Biochemist: A glutamate juts from a helix of our target, a hydrogenase maturation factor, just a turn away from a hydrophobic patch. A nanobody is modelled across both.

The target sequence: MCLAVPAKIISVEDGVAEVDLNGTTYKASLMLTPEAKTGDYILLHTGYAIQVIDEKDALETLEIFKQMEML

The starting nanobody: EVQLVESGGGLVQAGGSLRLSCAASGFTVSDYHMGWYRQAPGKQRVVVASILSNGQTIYPDSVKGRFTISRDNAKNTVYLQMNSLKPEDTAVYYCAKFIYSDDGSGQHWGQGTQVTVSS

Here is the predicted structure of the unmutated complex.
Amino acid sequence: MCLAVPAKIISVEDGVAEVDLNGTTYKASLMLTPEAKTGDYILLHTGYAIQVIDEKDALETLEIFKQMEML
Amino acid sequence: EVQLVESGGGLVQAGGSLRLSCAASGFTVSDYHMGWYRQAPGKQRVVVASILSNGQTIYPDSVKGRFTISRDNAKNTVYLQMNSLKPEDTAVYYCAKFIYSDDGSGQHWGQGTQVTVSS
Repeated sequence: MCLAVPAKIISVEDGVAEVDLNGTTYKASLMLTPEAKTGDYILLHTGYAIQVIDEKDALETLEIFKQMEML
Repeated sequence: EVQLVESGGGLVQAGGSLRLSCAASGFTVSDYHMGWYRQAPGKQRVVVASILSNGQTIYPDSVKGRFTISRDNAKNTVYLQMNSLKPEDTAVYYCAKFIYSDDGSGQHWGQGTQVTVSS
């Protein structure tokens, strides 16, 4: 099952973001979050940025994933 | 004042089930990431389930498919349903309100409830 995982947008081009997730870069479609911009945190799910989230929420969520050894 | 009170622990045969409850006061459980941790004798306290403020649930592989975290926002209570229990699940189980901090402060813990799984 794919979990929604926080990632940071490092660049945006033509509705597609490059996102950093624990040091690895992935591509995410911004079709569902067209307002997202470089520096934002998003929830990555199935190749999409499904939600823009704030940095505190993103870091708290990533810490939980780290404690579960999923990152 | 933040308080977390765990209940529902006990002695159960391997393969059995228990449901733990965590009654929270002083904050709204749905505003925070909440979790269940466990600590076996001589071991570090480790996370076994988390429910995020947005409702997403996360489990480590060791309990995935057997444990289910849920919450009842009207009762301000978090639950852990534990099925197919194994002797290695024996531990004190703690409910936690998660707060991120670089210095390790900020998490609130309950006093814990003992779960013992006999073979």

Numbering each chain sequentially, where do they meet?

Structural biologist: That glutamate is target E60, and the nanobody's H33, F98 and Y100 all lie against it. Farther along, binder V47, I58 and P60 gather around target M68, while binder Y37 hydrogen-bonds to target Q67. All the structures and binding effects we discuss are computed predictions, not experimental results.

Biochemist: What does the swap Q107N do? That CDR3 glutamine only grazes target Q67.

Structural biologist: The mutant comes out ahead in the prediction and becomes the current lead. The shorter N107 has no lasting contact with the target, so the contacts don't explain the gain.

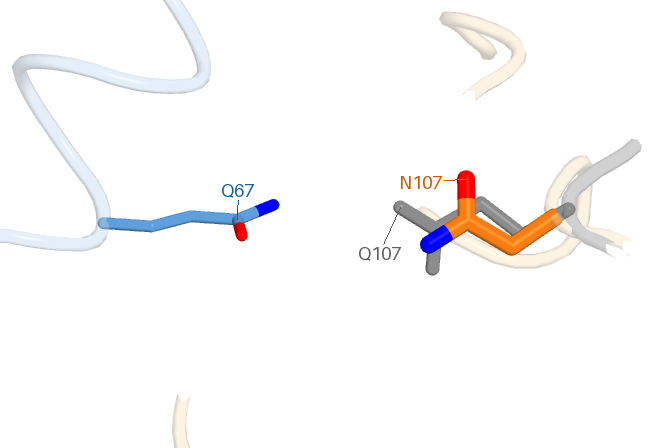
Q107N beside target Q67, with the old side chain gray, the new one orange and the target blue. Only one of the repeated predictions is pictured each time, with dashes for its possible hydrogen bonds; the text counts only contacts that most of the models share.

Biochemist: And H33D, in CDR1? The histidine hydrogen-bonds to target D57 and T61 and rests against E60 and I64.

Structural biologist: Predicted binding is far weaker, and the nanobody can no longer be placed reliably. A carboxylate here would probably be repelled by the target's D57 and E60.

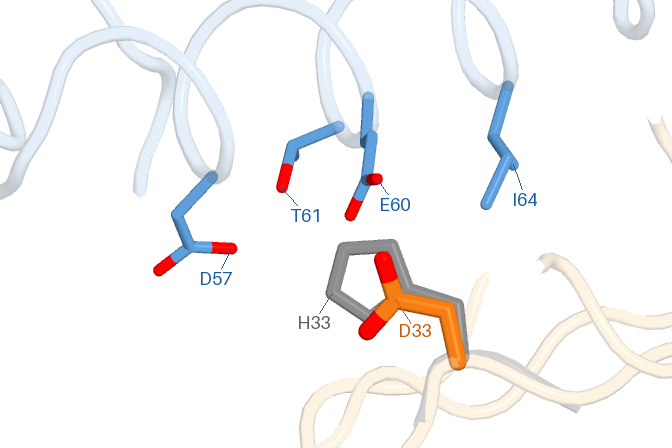
H33D laid onto the earlier design's pose, with target D57, E60, T61 and I64.

Biochemist: In CDR2, T57 just brushes target L3. How does T57N fare?

Structural biologist: It is about level in the prediction, so the lead keeps threonine. Asparagine brushes L3 just as lightly, suggesting that neither small polar side chain contributes much.

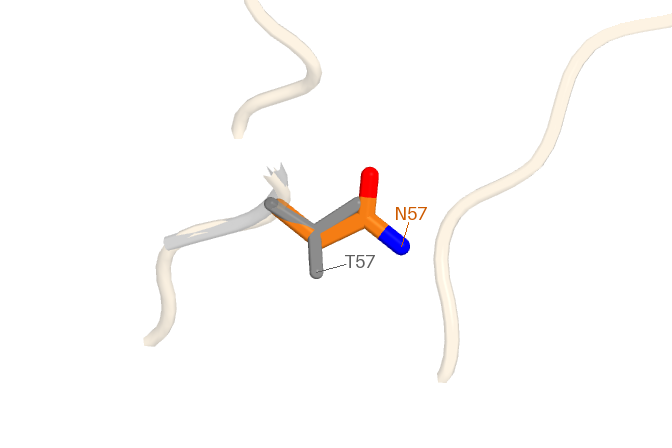
T57N, with no target residue close enough to be drawn.

Biochemist: F98 in CDR3 lies against target E60, E63 and I64. What happens with F98D?

Structural biologist: Predicted binding is about the same, and the lead stands. However, the nanobody takes a different pose, with D98 against target Y48. This therefore doesn't show that aspartate suits the acidic surface the ring occupied.

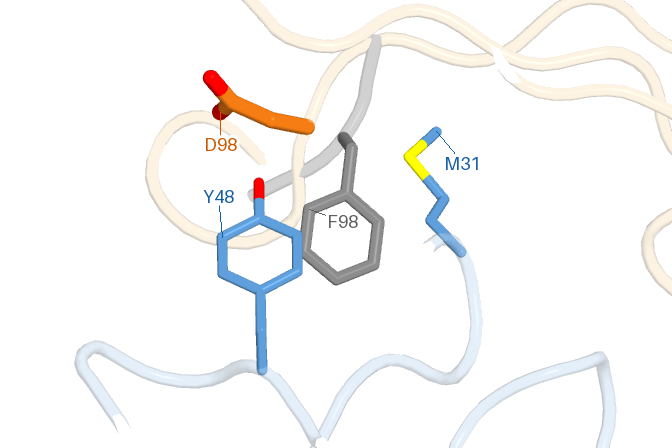
F98D with the old binder laid onto the new pose, showing target M31 and Y48.

Biochemist: Suppose that ring stays aromatic, with F98Y, alongside S101D at a CDR3 position lacking any steady contact?

Structural biologist: That mutant comes out behind in the prediction. Y98 touches the same target residues as phenylalanine, and D101 finds no partner. An added hydroxyl or negative charge may be unwelcome near an acidic helix, but this pair can't separate them.

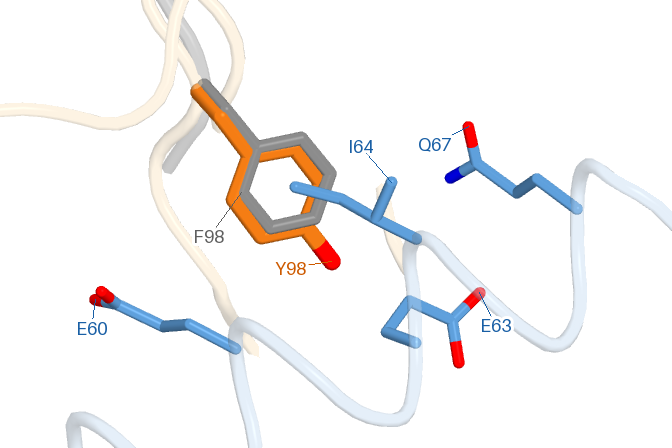
F98Y with target E60, E63, I64 and Q67.

Biochemist: What about Q56F with I58A, both in CDR2? In the current lead, Q56 touches target L3 and hydrogen-bonds to the backbone of A4, while I58 sits against target F65, M68 and M70.

Structural biologist: Together they weaken predicted binding. F56 lies against target A4 and L43, A58 keeps isoleucine's neighbours, and binder L52 settles against target T61. Phenylalanine cannot make the backbone hydrogen bond, though, and alanine covers less hydrophobic surface. Either loss could outweigh the new packing.

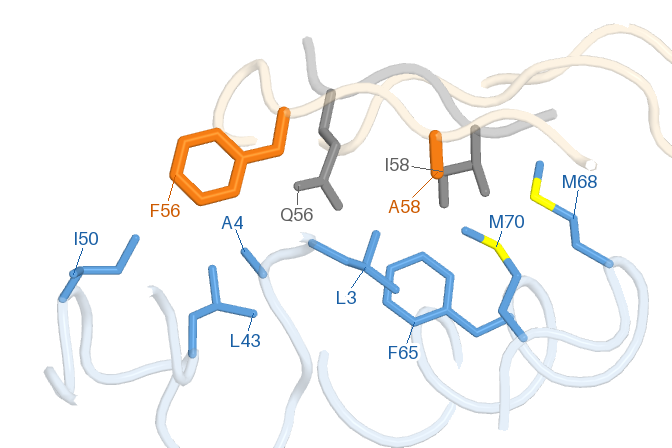
Q56F and I58A with target L3, A4, L43, F65, M68 and M70.

Biochemist: And Q56N with F98Y? That shortens the amide reaching target A4 and adds a hydroxyl to the ring over E60, E63 and I64.

Structural biologist: The prediction puts it behind the lead. N56 loses steady contact with the target, while Y98 keeps the ring's partners. Asparagine is probably too short to reach the backbone, although the tyrosine may share the blame.

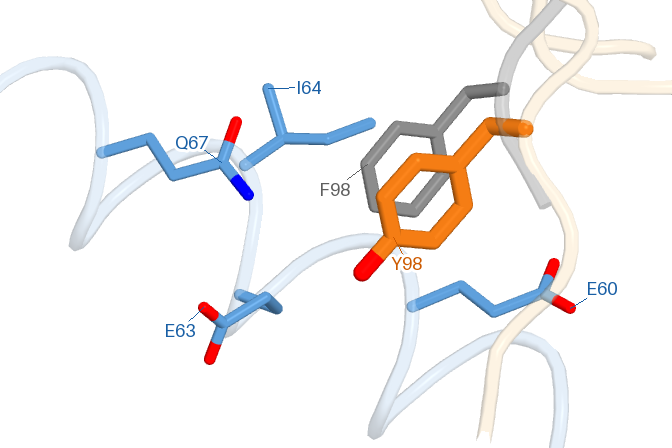
The F98Y swap beside target E60, E63, I64 and Q67.

Biochemist: L52 in CDR2 only skims target T61 and I64. What does L52W do?

Structural biologist: Predicted binding is weaker, so leucine stays. Tryptophan does press against target L43, T61 and F65, and binder H33 gains a hydrogen bond to target E60. Those contacts don't account for the loss; perhaps accommodating the bulky ring has a cost.

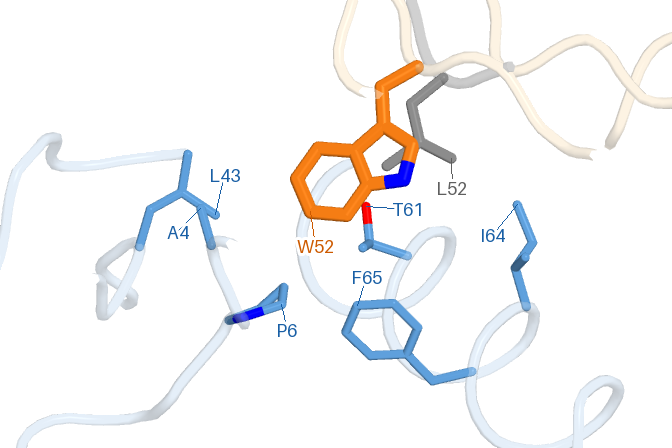
L52W with target L43, T61, I64 and F65 among the surrounding residues.

Biochemist: Take T57L with I58L. The threonine grazes target L3, and the isoleucine meets F65, M68 and M70.

Structural biologist: This pair comes out ahead in the prediction, and both swaps join the current lead. L57 still only grazes target L3, whereas L58 packs against it while retaining F65, M68 and M70. Leucine branches farther from the backbone than isoleucine and may fit this patch better, but neither swap is seen alone.

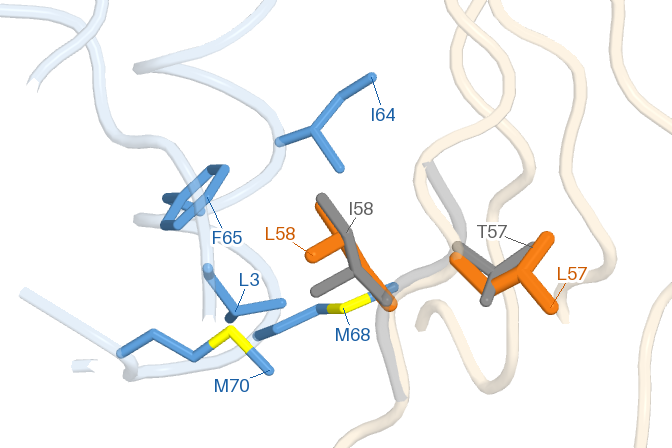
T57L and I58L with target L3, I64, F65, M68 and M70.

Biochemist: How about L52Q with L57V? Both leucines make only glancing contact, the first with target T61 and I64, the second with L3.

Structural biologist: The mutant falls behind in the prediction. Q52 hydrogen-bonds to target T61, and V57 remains at the fringe of L3. The new bond may not repay stripping water from the amide, or valine may suit its position less well.

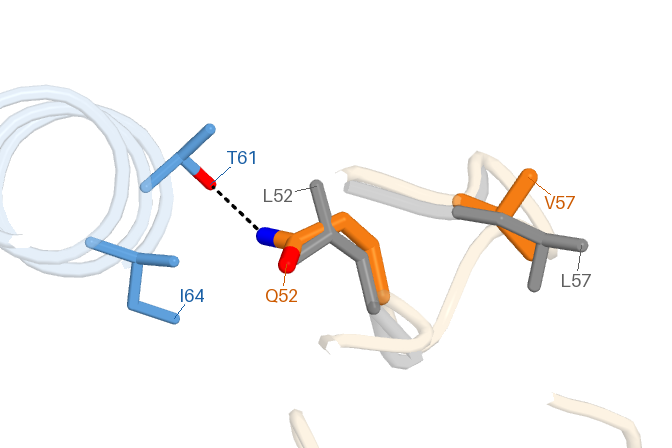
L52Q and L57V with target T61 and I64.

Biochemist: What does F98Y do by itself, where phenylalanine covers target E60, E63 and I64?

Structural biologist: It weakens predicted binding, so this lead keeps phenylalanine. Tyrosine has the same partners, leaving no explanation in the contacts. In these surroundings, its hydroxyl may give up water without gaining a hydrogen bond.

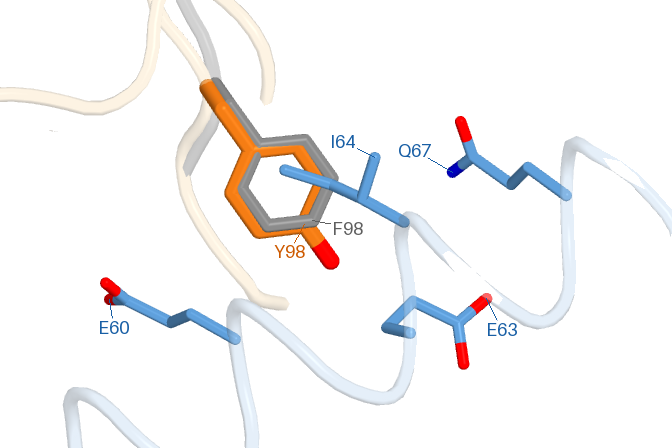
F98Y against target E60, E63, I64 and Q67.

Biochemist: Back in CDR1, what about H33N? Histidine still bonds to target D57 and T61 and leans on E60 and I64.

Structural biologist: Predicted binding is stronger, making this the current lead. N33 hydrogen-bonds to target E60 and touches I64. Binder Y100 also gains packing against target L59 and a hydrogen bond from its own backbone to E60. A small neutral amide can donate to a carboxylate, which the similarly sized aspartate cannot, and it may let CDR3 settle closer.

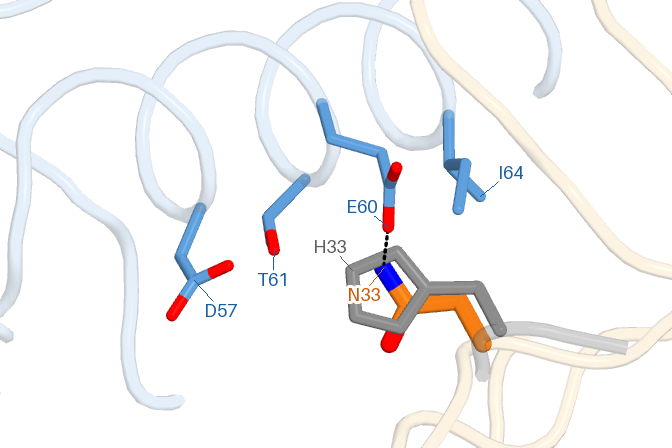
H33N with target D57, E60, T61 and I64.

Biochemist: Binder N107 has no steady partner on the target. What if N107Q restores the glutamine?

Structural biologist: It comes out behind in the prediction, and asparagine stays. Q107 grazes target Q67 again, and the backbone of binder I99 gains a hydrogen bond to target E60, but binder F98 and Y100 both lose target E63. The two comparisons agree in favoring asparagine, possibly through an indirect effect on how CDR3 sits.

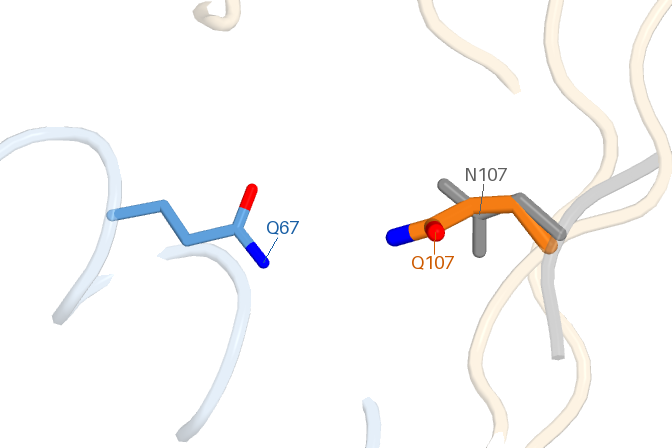
N107Q beside target Q67.

Biochemist: And N33D with S50G? The asparagine bonds to target E60 and touches I64, while the CDR2 serine skims I64 and M68.

Structural biologist: That mutant lands far behind in the prediction, with no dependable pose. Glycine could loosen CDR2, so the cause isn't isolated. Still, aspartate alone at binder position 33 is similarly damaging, which points toward charge repulsion.

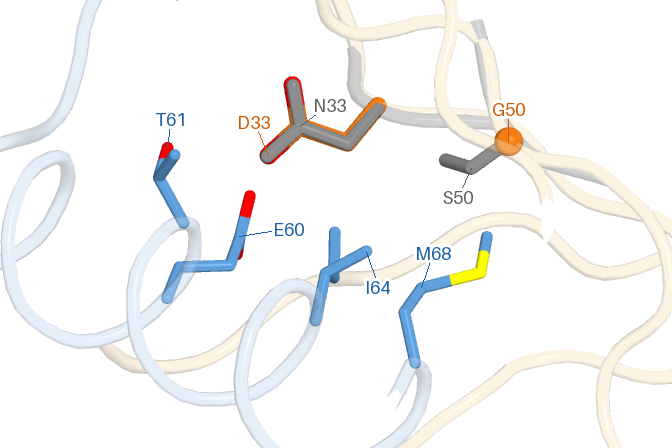
N33D and S50G laid onto the earlier design's pose, with target E60, T61, I64 and M68.

Biochemist: What about F98Y with I99Y? F98 rests on target E60, E63 and I64, and its CDR3 neighbour hardly reaches E60.

Structural biologist: Predicted binding is stronger, and both tyrosines enter the current lead. Y99 lies along target K56 and hydrogen-bonds to it, while Y98 keeps E60 and I64 but leaves E63. Binder Y100 trades target E63 for K56, and binder N33 adds a hydrogen bond to target T61.

Tyrosine suits lysine, offering a ring for the aliphatic stem and a hydroxyl for hydrogen bonding. Since F98Y alone weakens predicted binding in an earlier lead, I99Y is a plausible source of the gain. But position 33 differs between those leads and I99Y is not seen alone, so the result belongs to the pair.

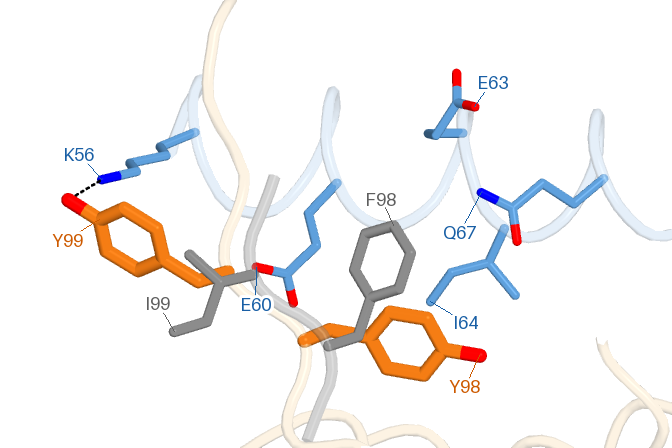
F98Y and I99Y with target K56, E60, E63, I64 and Q67.

Biochemist: Binder S101 still makes no lasting contact. How does S101D do alone?

Structural biologist: Predicted binding is essentially unchanged, and serine stays. D101 has no steady contact either, so its charge probably sits far enough from the target's acids to be tolerated.

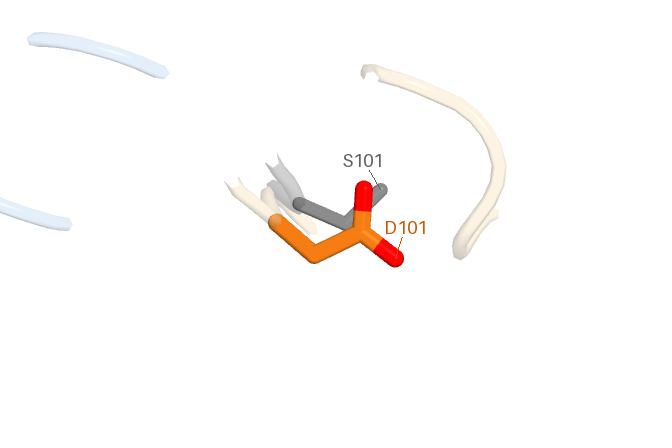
S101D, with no target residue near enough to be shown.

Biochemist: And Q56E? In this lead, the glutamine rests on target A4 and hydrogen-bonds to its backbone.

Structural biologist: The prediction places it behind. E56 keeps both interactions and also touches target L3, but binder N33 loses its bond to target T61. That loss, or the cost of putting a charge beside nonpolar residues, may be responsible.

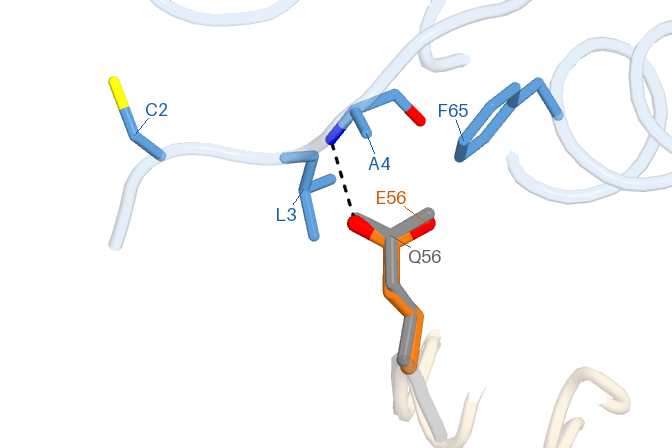
Q56E with target C2, L3, A4 and F65.

Biochemist: Which design is best overall?

Structural biologist: The one carrying H33N, T57L, I58L, F98Y, I99Y and Q107N. It comes out far ahead of the start in the prediction, and its interface is modelled with confidence.

Its sequence: EVQLVESGGGLVQAGGSLRLSCAASGFTVSDYNMGWYRQAPGKQRVVVASILSNGQLLYPDSVKGRFTISRDNAKNTVYLQMNSLKPEDTAVYYCAKYYYSDDGSGNHWGQGTQVTVSS

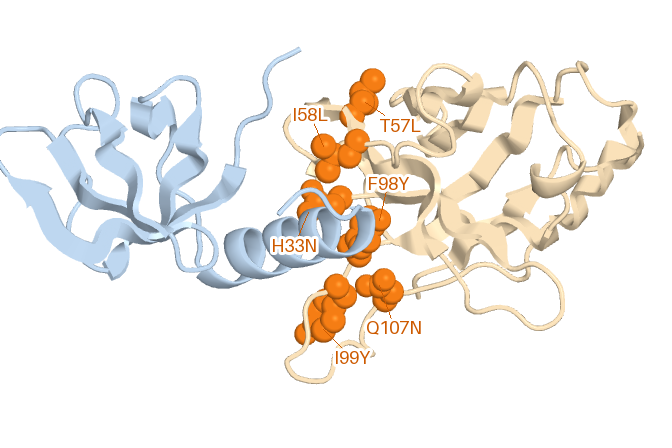
The whole final complex, with the target pale blue, the binder pale orange and side chains that differ from the start as orange spheres.

Biochemist: So what does this target want from a binder?

Structural biologist: The predictions favor a small neutral hydrogen-bonding residue at binder position 33, facing target E60 and T61, and aromatics at 98 to 100 along the helix from K56 to I64. Tyrosine at 98 is favored only in company with tyrosine at 99. They also favor leucines at binder 57 and 58, the latter covering target L3, F65, M68 and M70, a neutral glutamine at 56 long enough to reach the target's A4 backbone, and asparagine at 107. Framework Y37, V47 and P60 complete the interface around target Q67 and M68, though no mutant probes them.

Above all, the predictions argue against aspartate at binder 33. They also disfavor glutamate at 56 and tryptophan at 52, both of which add contacts yet weaken predicted binding.